# Tuning a minibinder against a DUF3783 protein from Hippea

Our target is a DUF3783 domain-containing protein from Hippea, or possibly just one domain of it.

Here is its sequence: MERIRETDKRLFGEYAVLYAGFSKQERQRLIEFSRSHSKNLKVLFSCLGDTDRVVEDIFRGDDGRCLDENTDYPKTVIMSGFSEKELLEFLKKFKGLDIPVQLVAVLTETSKDWLFKDLIEELKKESEEIRKRKAQSNHKNQSS

And here is our starting design, a 64-residue minibinder: QIIKFSDKSKKEFLNSDEPYLVETSHGRLLIANFKDENGEKPLVIIGKKDDYKKMLEEFFKQLQ

The predicted pose of the binder on its target:
Amino acid sequence: MERIRETDKRLFGEYAVLYAGFSKQERQRLIEFSRSHSKNLKVLFSCLGDTDRVVEDIFRGDDGRCLDENTDYPKTVIMSGFSEKELLEFLKKFKGLDIPVQLVAVLTETSKDWLFKDLIEELKKESEEIRKRKAQSNHKNQSS
Amino acid sequence: QIIKFSDKSKKEFLNSDEPYLVETSHGRLLIANFKDENGEKPLVIIGKKDDYKKMLEEFFKQLQ
């Protein structure tokens, strides 16, 4: 076993998670999940008006923000202020909820300054590039 | 956890149910597979975005 693995040092940002585009029932499950993960974790939901806001300003919002508002953003999870160790633990538990998600990201010093709409579009581009690369790596011309 | 690429099949690695870290010369990537609305499992790369294209190329190059 390698001596140096994931760290428990917190990465950039305020300790929070932002959920976008989830249904009302999904949002209720996600807030309960996030509370059970850590009582200190701020839980945010994107509002209809967030499309033209700077991502950092969204993350400065109050806990429980926009829990009751339906939006049609892609289903997106953005984590801020987690450690690598916590990211692995959180994401493993998140997969156990069996809630569909299209986009997953970590807030960075660069992405915090983007408009939310622009970040979503960049994440969609990245997802498509990765999907193509994954399909090429699973190339059928090799006899499995 | 740092995963070595030797001896693993490309399909096993790309379709793992466990999230994992990959160290590249341009930073660390967190990689996970998630199910979307269509039941597809896009590979999600979570890491420092400044050099993500270089990290992505390095990752897939190692998978060959």

The site takes in a largely nonpolar surface around the target's L88, L91 and V104, a helical stretch carrying I130, R133 and K134, and loop residues near the N-terminus.

Every structure and binding effect we discuss is calculated, not measured. Each candidate makes one substitution in the binder and is compared with the current lead, initially the starting design.

## K35→R

We begin with K35→R, which leaves predicted affinity about the same. This loop residue makes a backbone-to-backbone hydrogen bond with the target's V101, and arginine keeps it. Arginine also reaches the target's D98 with a salt bridge and a hydrogen bond, without evident benefit.

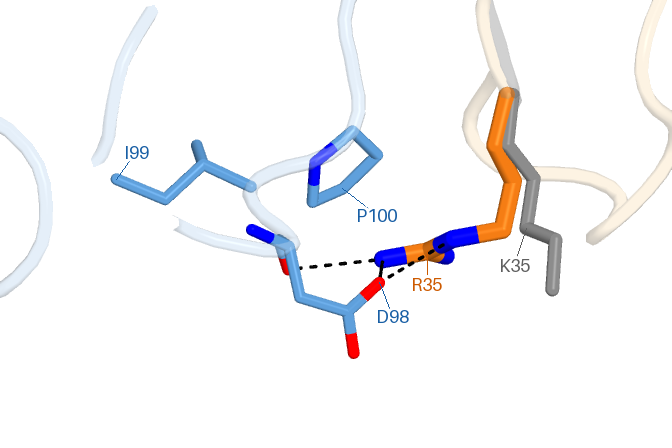
K35→R beside D98, I99 and P100, with the old side chain in gray, the new one in orange and target residues in blue. In every panel, a dashed line is a polar contact in that particular model; the text goes by what most predictions agree on, which may be fewer bonds.

## K49→R

With K49→R, computed binding holds steady. Either side chain forms a salt bridge from this loop to the target's E126, so the two positive residues seem interchangeable.

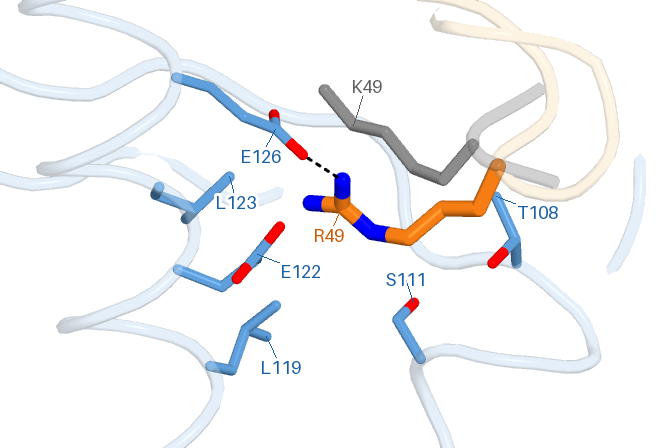
K49→R with target residues including T108, E122 and E126.

## L21→E

L21→E is predicted to impair binding. Leucine, on the second strand, rests against the target's E6, E84 and L88. Glutamate touches only the target's I4, the pose shifts, and the binder's E18 loses its salt bridge to the target's K92. A negative charge is probably unwelcome between two target glutamates.

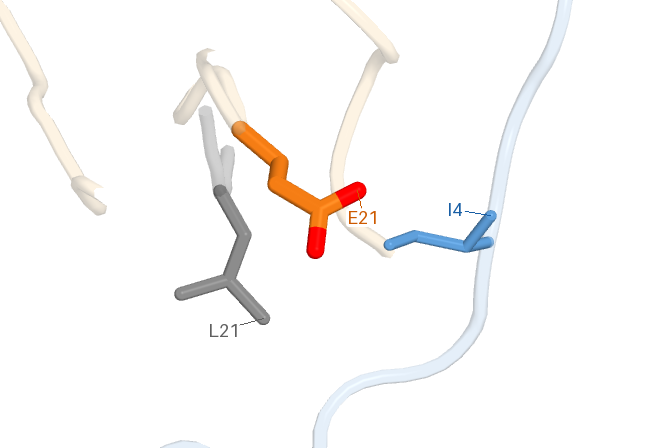
L21→E near the target's I4, with the old binder laid onto the new pose.

## I46→V

The calculation is indifferent to I46→V. Isoleucine, on the fourth strand, lies along the target's V104, A105 and V106. Valine gives up V104 but keeps the others, so a slightly smaller branched side chain appears sufficient.

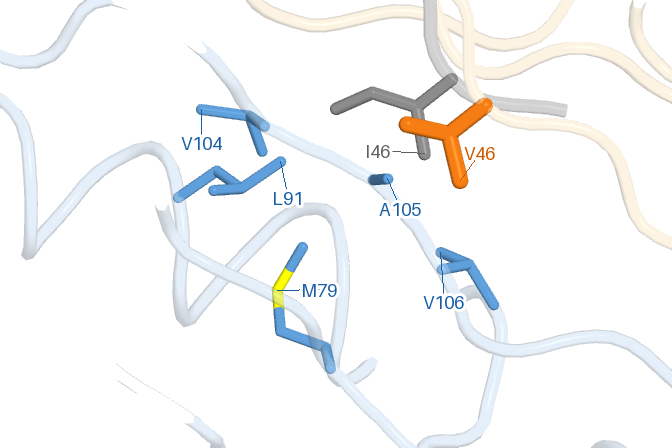
I46→V among target residues including V104, A105 and V106.

## R28→Y

For R28→Y, predicted affinity falls sharply. Arginine, on the third strand, lies against the target's E84 and forms a salt bridge with it. Tyrosine cannot supply that charge, which may be the reason, but the variant's placement is too uncertain for us to read its contacts.

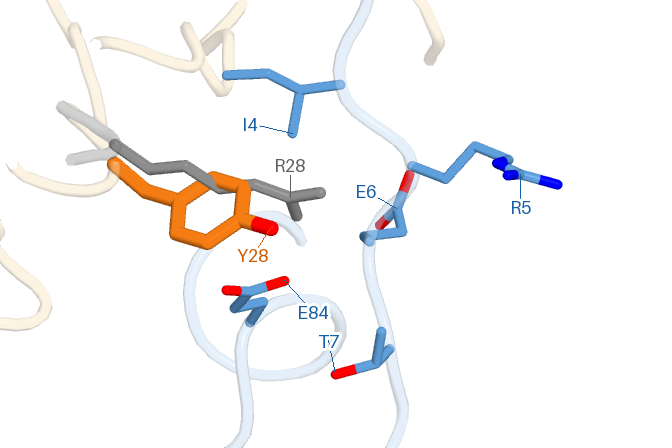
R28→Y with the target's E84 and residues I4 to T7.

## I2→T

I2→T makes no real difference to computed binding. Isoleucine, on the first strand, only grazes the target's I4, and threonine finds no consistent partner. Several salt bridges disappear elsewhere, including those to the target's R131, suggesting that they contribute little.

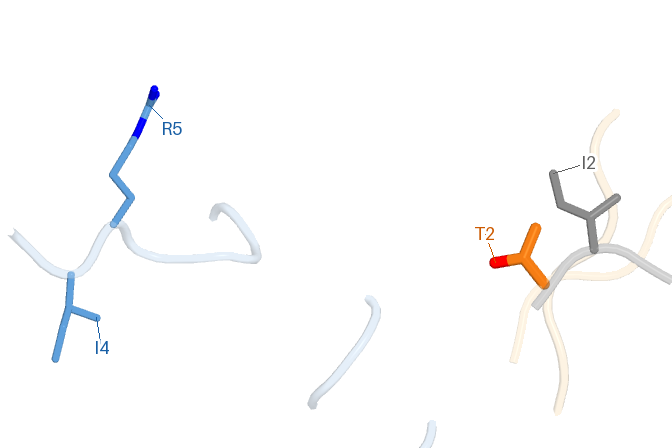
I2→T near the target's I4 and R5.

## L21→I

With L21→I, predicted affinity stays level. Isoleucine keeps leucine's contacts with the target's E6, E84 and L88, and adds a contact and a backbone hydrogen bond with I4, while a few contacts lapse elsewhere. Set beside glutamate, this suggests that nonpolar character matters more here than exact shape.

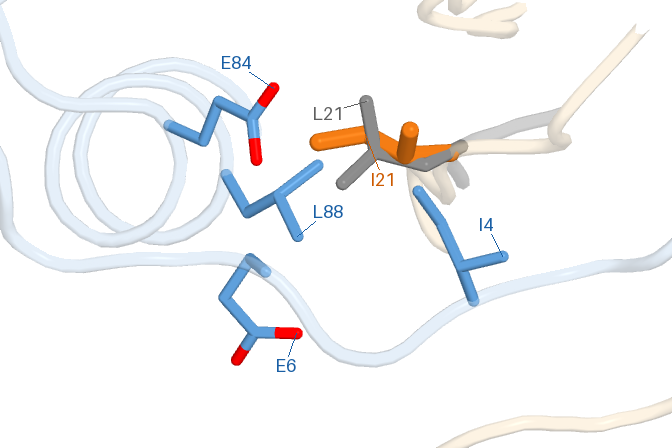
L21→I amid the target's I4, E6, E84 and L88.

## N15→L

N15→L is expected to reduce affinity. Asparagine, in a loop, hydrogen bonds to the target's K134, something a leucine side chain cannot do. That loss is a plausible cause, though the variant yields no reliable pose in which to check it.

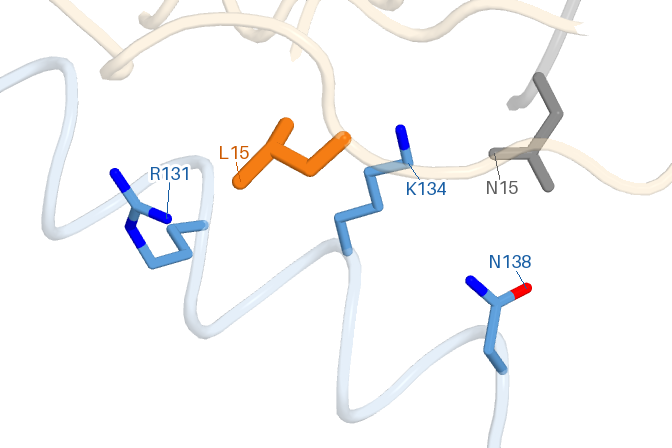
N15→L near the target's R131, K134 and N138, with the variant laid onto the earlier design's pose.

## Y52→W

Computed binding is essentially unchanged by Y52→W. Tyrosine, on the binder's helix, leans on the target's E126. Tryptophan spreads across the target's E122, K125, E126 and E129 and hydrogen bonds to E122, while the binder's K49 loses its salt bridge. Covering more of this charged surface apparently earns little.

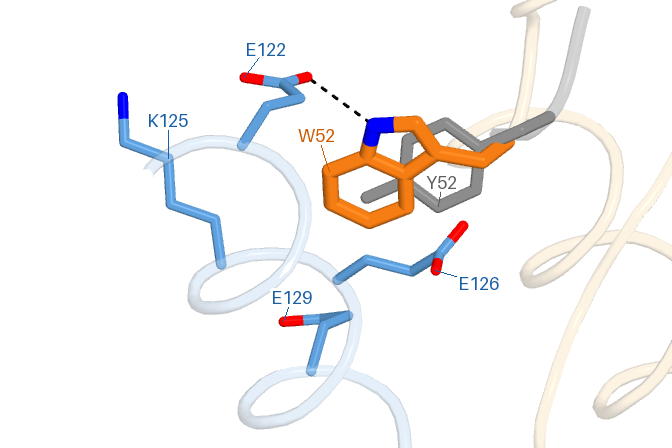
Y52→W against the target's E122, K125, E126 and E129.

## F60→L

F60→L has no clear effect on predicted affinity. Phenylalanine, further along the helix, meets the target's R133, and leucine meets both R133 and I130. Elsewhere, one salt bridge is traded for another. The starting design remains the current lead.

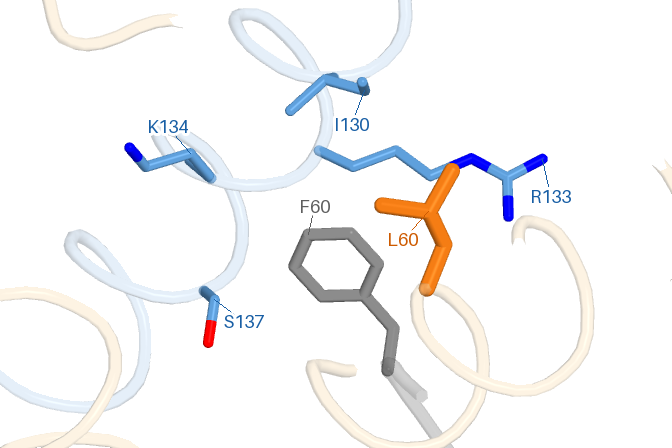
F60→L beside the target's I130, R133, K134 and S137.

## P19→I

P19→I is predicted to improve binding. Proline, on the second strand, sits against the target's L88, L91 and K92, and isoleucine extends that contact to K95. A branched nonpolar side chain probably suits these leucines and the hydrocarbon stems of the lysines, and isoleucine is also a more natural strand residue. The gain comes despite lost salt bridges to the target's K92 and R131. This candidate becomes the current lead, and we carry I19 forward.

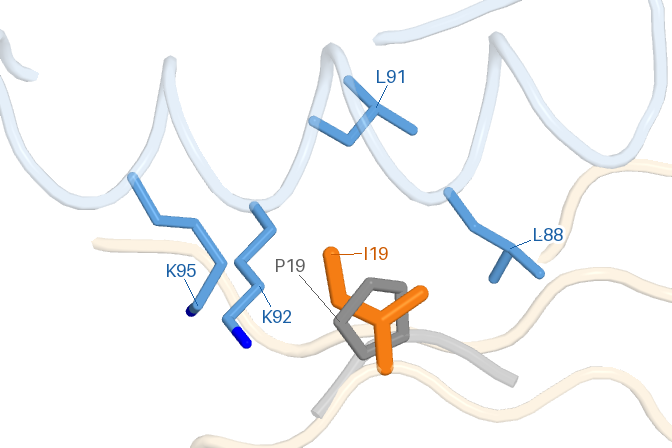
P19→I against the target's L88, L91, K92 and K95.

## L43→P

With L43→P, computed binding goes down steeply. Both residues touch the target's I130 and K134, so the contacts at this position do not explain it. Proline lacks a backbone amide hydrogen and may distort the fourth strand, and the binder's L30 does lose touch with the target's L91.

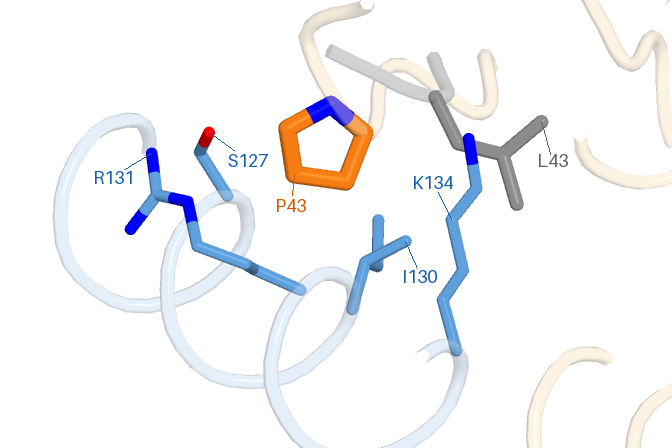
L43→P with the target's S127, I130, R131 and K134.

## F60→L with I19 in place

Made in the current lead, F60→L is disfavored by the calculation. Both side chains touch the target's I130 and R133, and the binder's K53 even gains a salt bridge, so the contacts offer no explanation. A substitution that looks neutral in one background need not stay neutral in another.

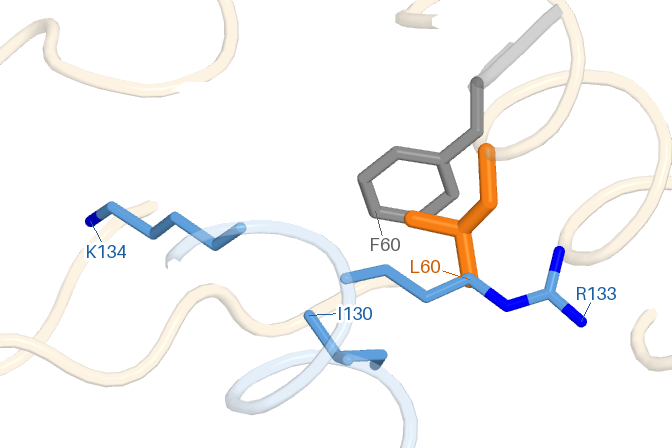
F60→L near the target's I130, R133 and K134.

## E57→D

Predicted affinity hardly moves with E57→D. The shorter aspartate still forms the salt bridge from the binder's helix to the target's R133, so either length seems to serve.

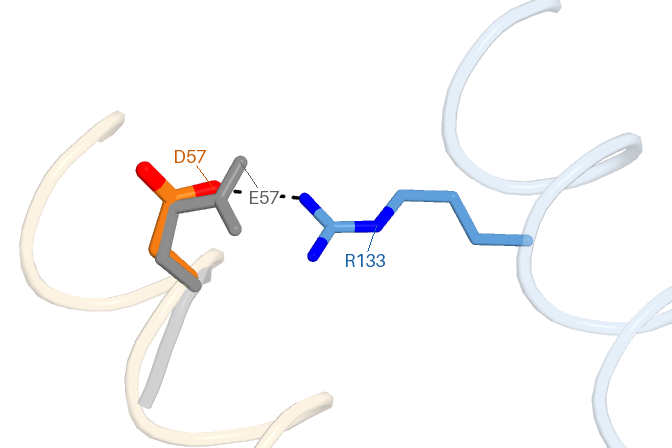
E57→D beside the target's R133.

## N15→K

N15→K is expected to reduce affinity greatly. The hydrogen bond to the target's K134 disappears, lysine finds no lasting partner, and the binder's I45 and I46 lose contacts with the target's I130 and V104. Neither leucine nor lysine can accept a side-chain hydrogen bond, which may explain both results, and lysine may also repel K134.

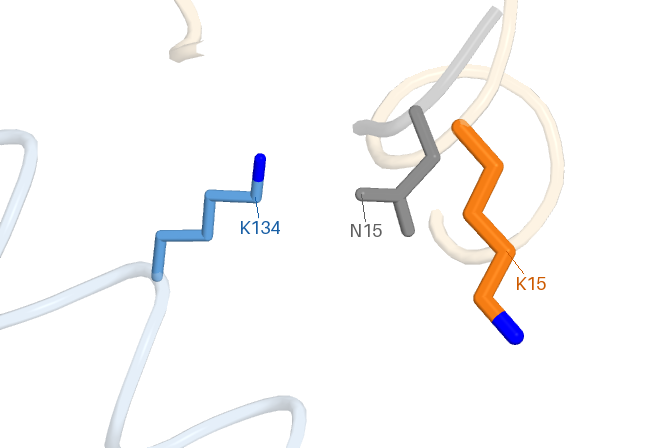
N15→K near the target's K134.

## K48→L

For K48→L, predicted affinity rises. Lysine in this loop has no stable contact with the target, whereas leucine settles against the target's L11, E84 and L87. It likely covers nonpolar surface that lysine leaves unused. Nearby, the binder's D50 gains hydrogen bonds to the target's T108 and the backbone of T110, although L30 and N33 of the binder each lose a contact. This becomes the current lead, carrying both I19 and L48.

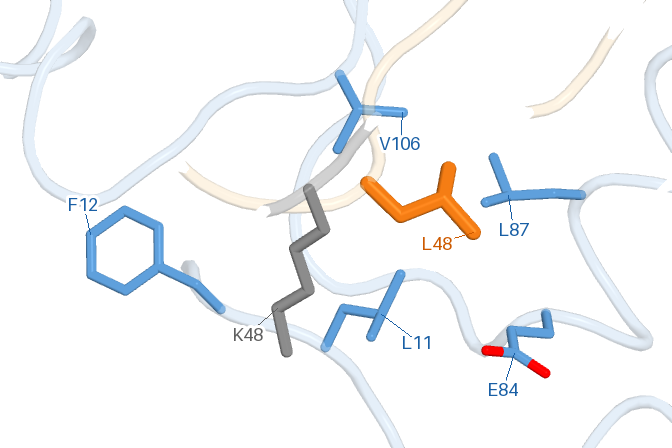
K48→L among the target's L11, F12, E84, L87 and V106.

## Y52→R

Y52→R leaves computed binding much as it is. Arginine keeps tyrosine's contact with the target's E126 and adds a salt bridge to it. As with tryptophan, an extra interaction here brings no clear return, perhaps because water competes for these charged groups.

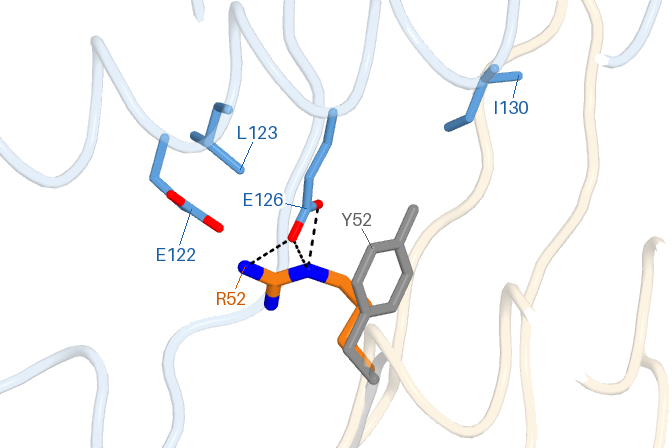
Y52→R with the target's E122, L123, E126 and I130.

## I45→V

I45→V is neutral in the calculation. On the fourth strand, valine touches the target's I130 just as isoleucine does, so the extra carbon seems dispensable. We keep the current lead.

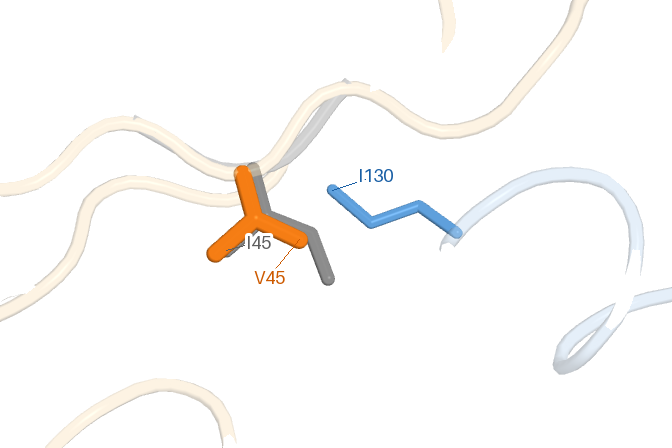
I45→V beside the target's I130.

## What this target wants from a binder

The best design overall combines P19→I and K48→L. Its predicted binding is far better than that of the starting design, and its interface is modelled with confidence.

Its sequence is: QIIKFSDKSKKEFLNSDEIYLVETSHGRLLIANFKDENGEKPLVIIGLKDDYKKMLEEFFKQLQ

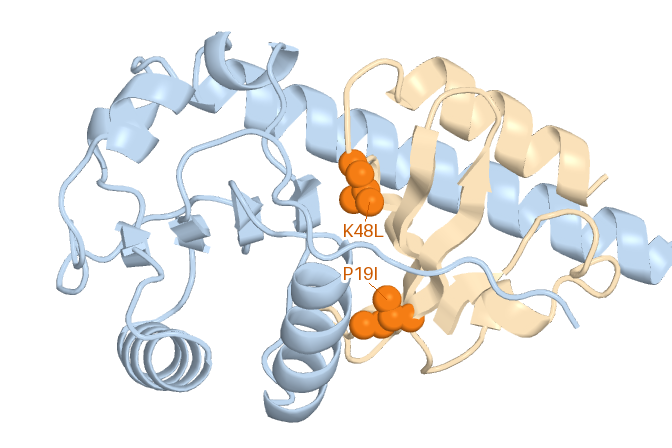
The whole final complex, with the target in pale blue, the binder in pale orange and the side chains that differ from the start as orange spheres.

The predictions favor nonpolar side chains where the target offers leucines: isoleucine at binder position 19, against the target's L88 and L91, and leucine at 48, against its L11 and L87. Binder position 21 takes leucine or isoleucine. The binder's L30 and F34 also meet the target's nonpolar surface, though neither is tested here.

On the fourth strand, the calculations favor keeping the binder's L43 against the target's I130, while positions 45 and 46 each tolerate valine. Phenylalanine is the safer choice at 60.

Among the binder's polar residues, the predictions favor keeping N15, which hydrogen bonds to the target's K134, and R28, which pairs with its E84. Positions 35 and 49 accept lysine or arginine, and 57 accepts either acid. Extra polar contacts from 35 or 52 bring no computed gain.

Finally, the predictions advise against an acid at binder position 21, tyrosine at 28, leucine or lysine at 15, and proline at 43.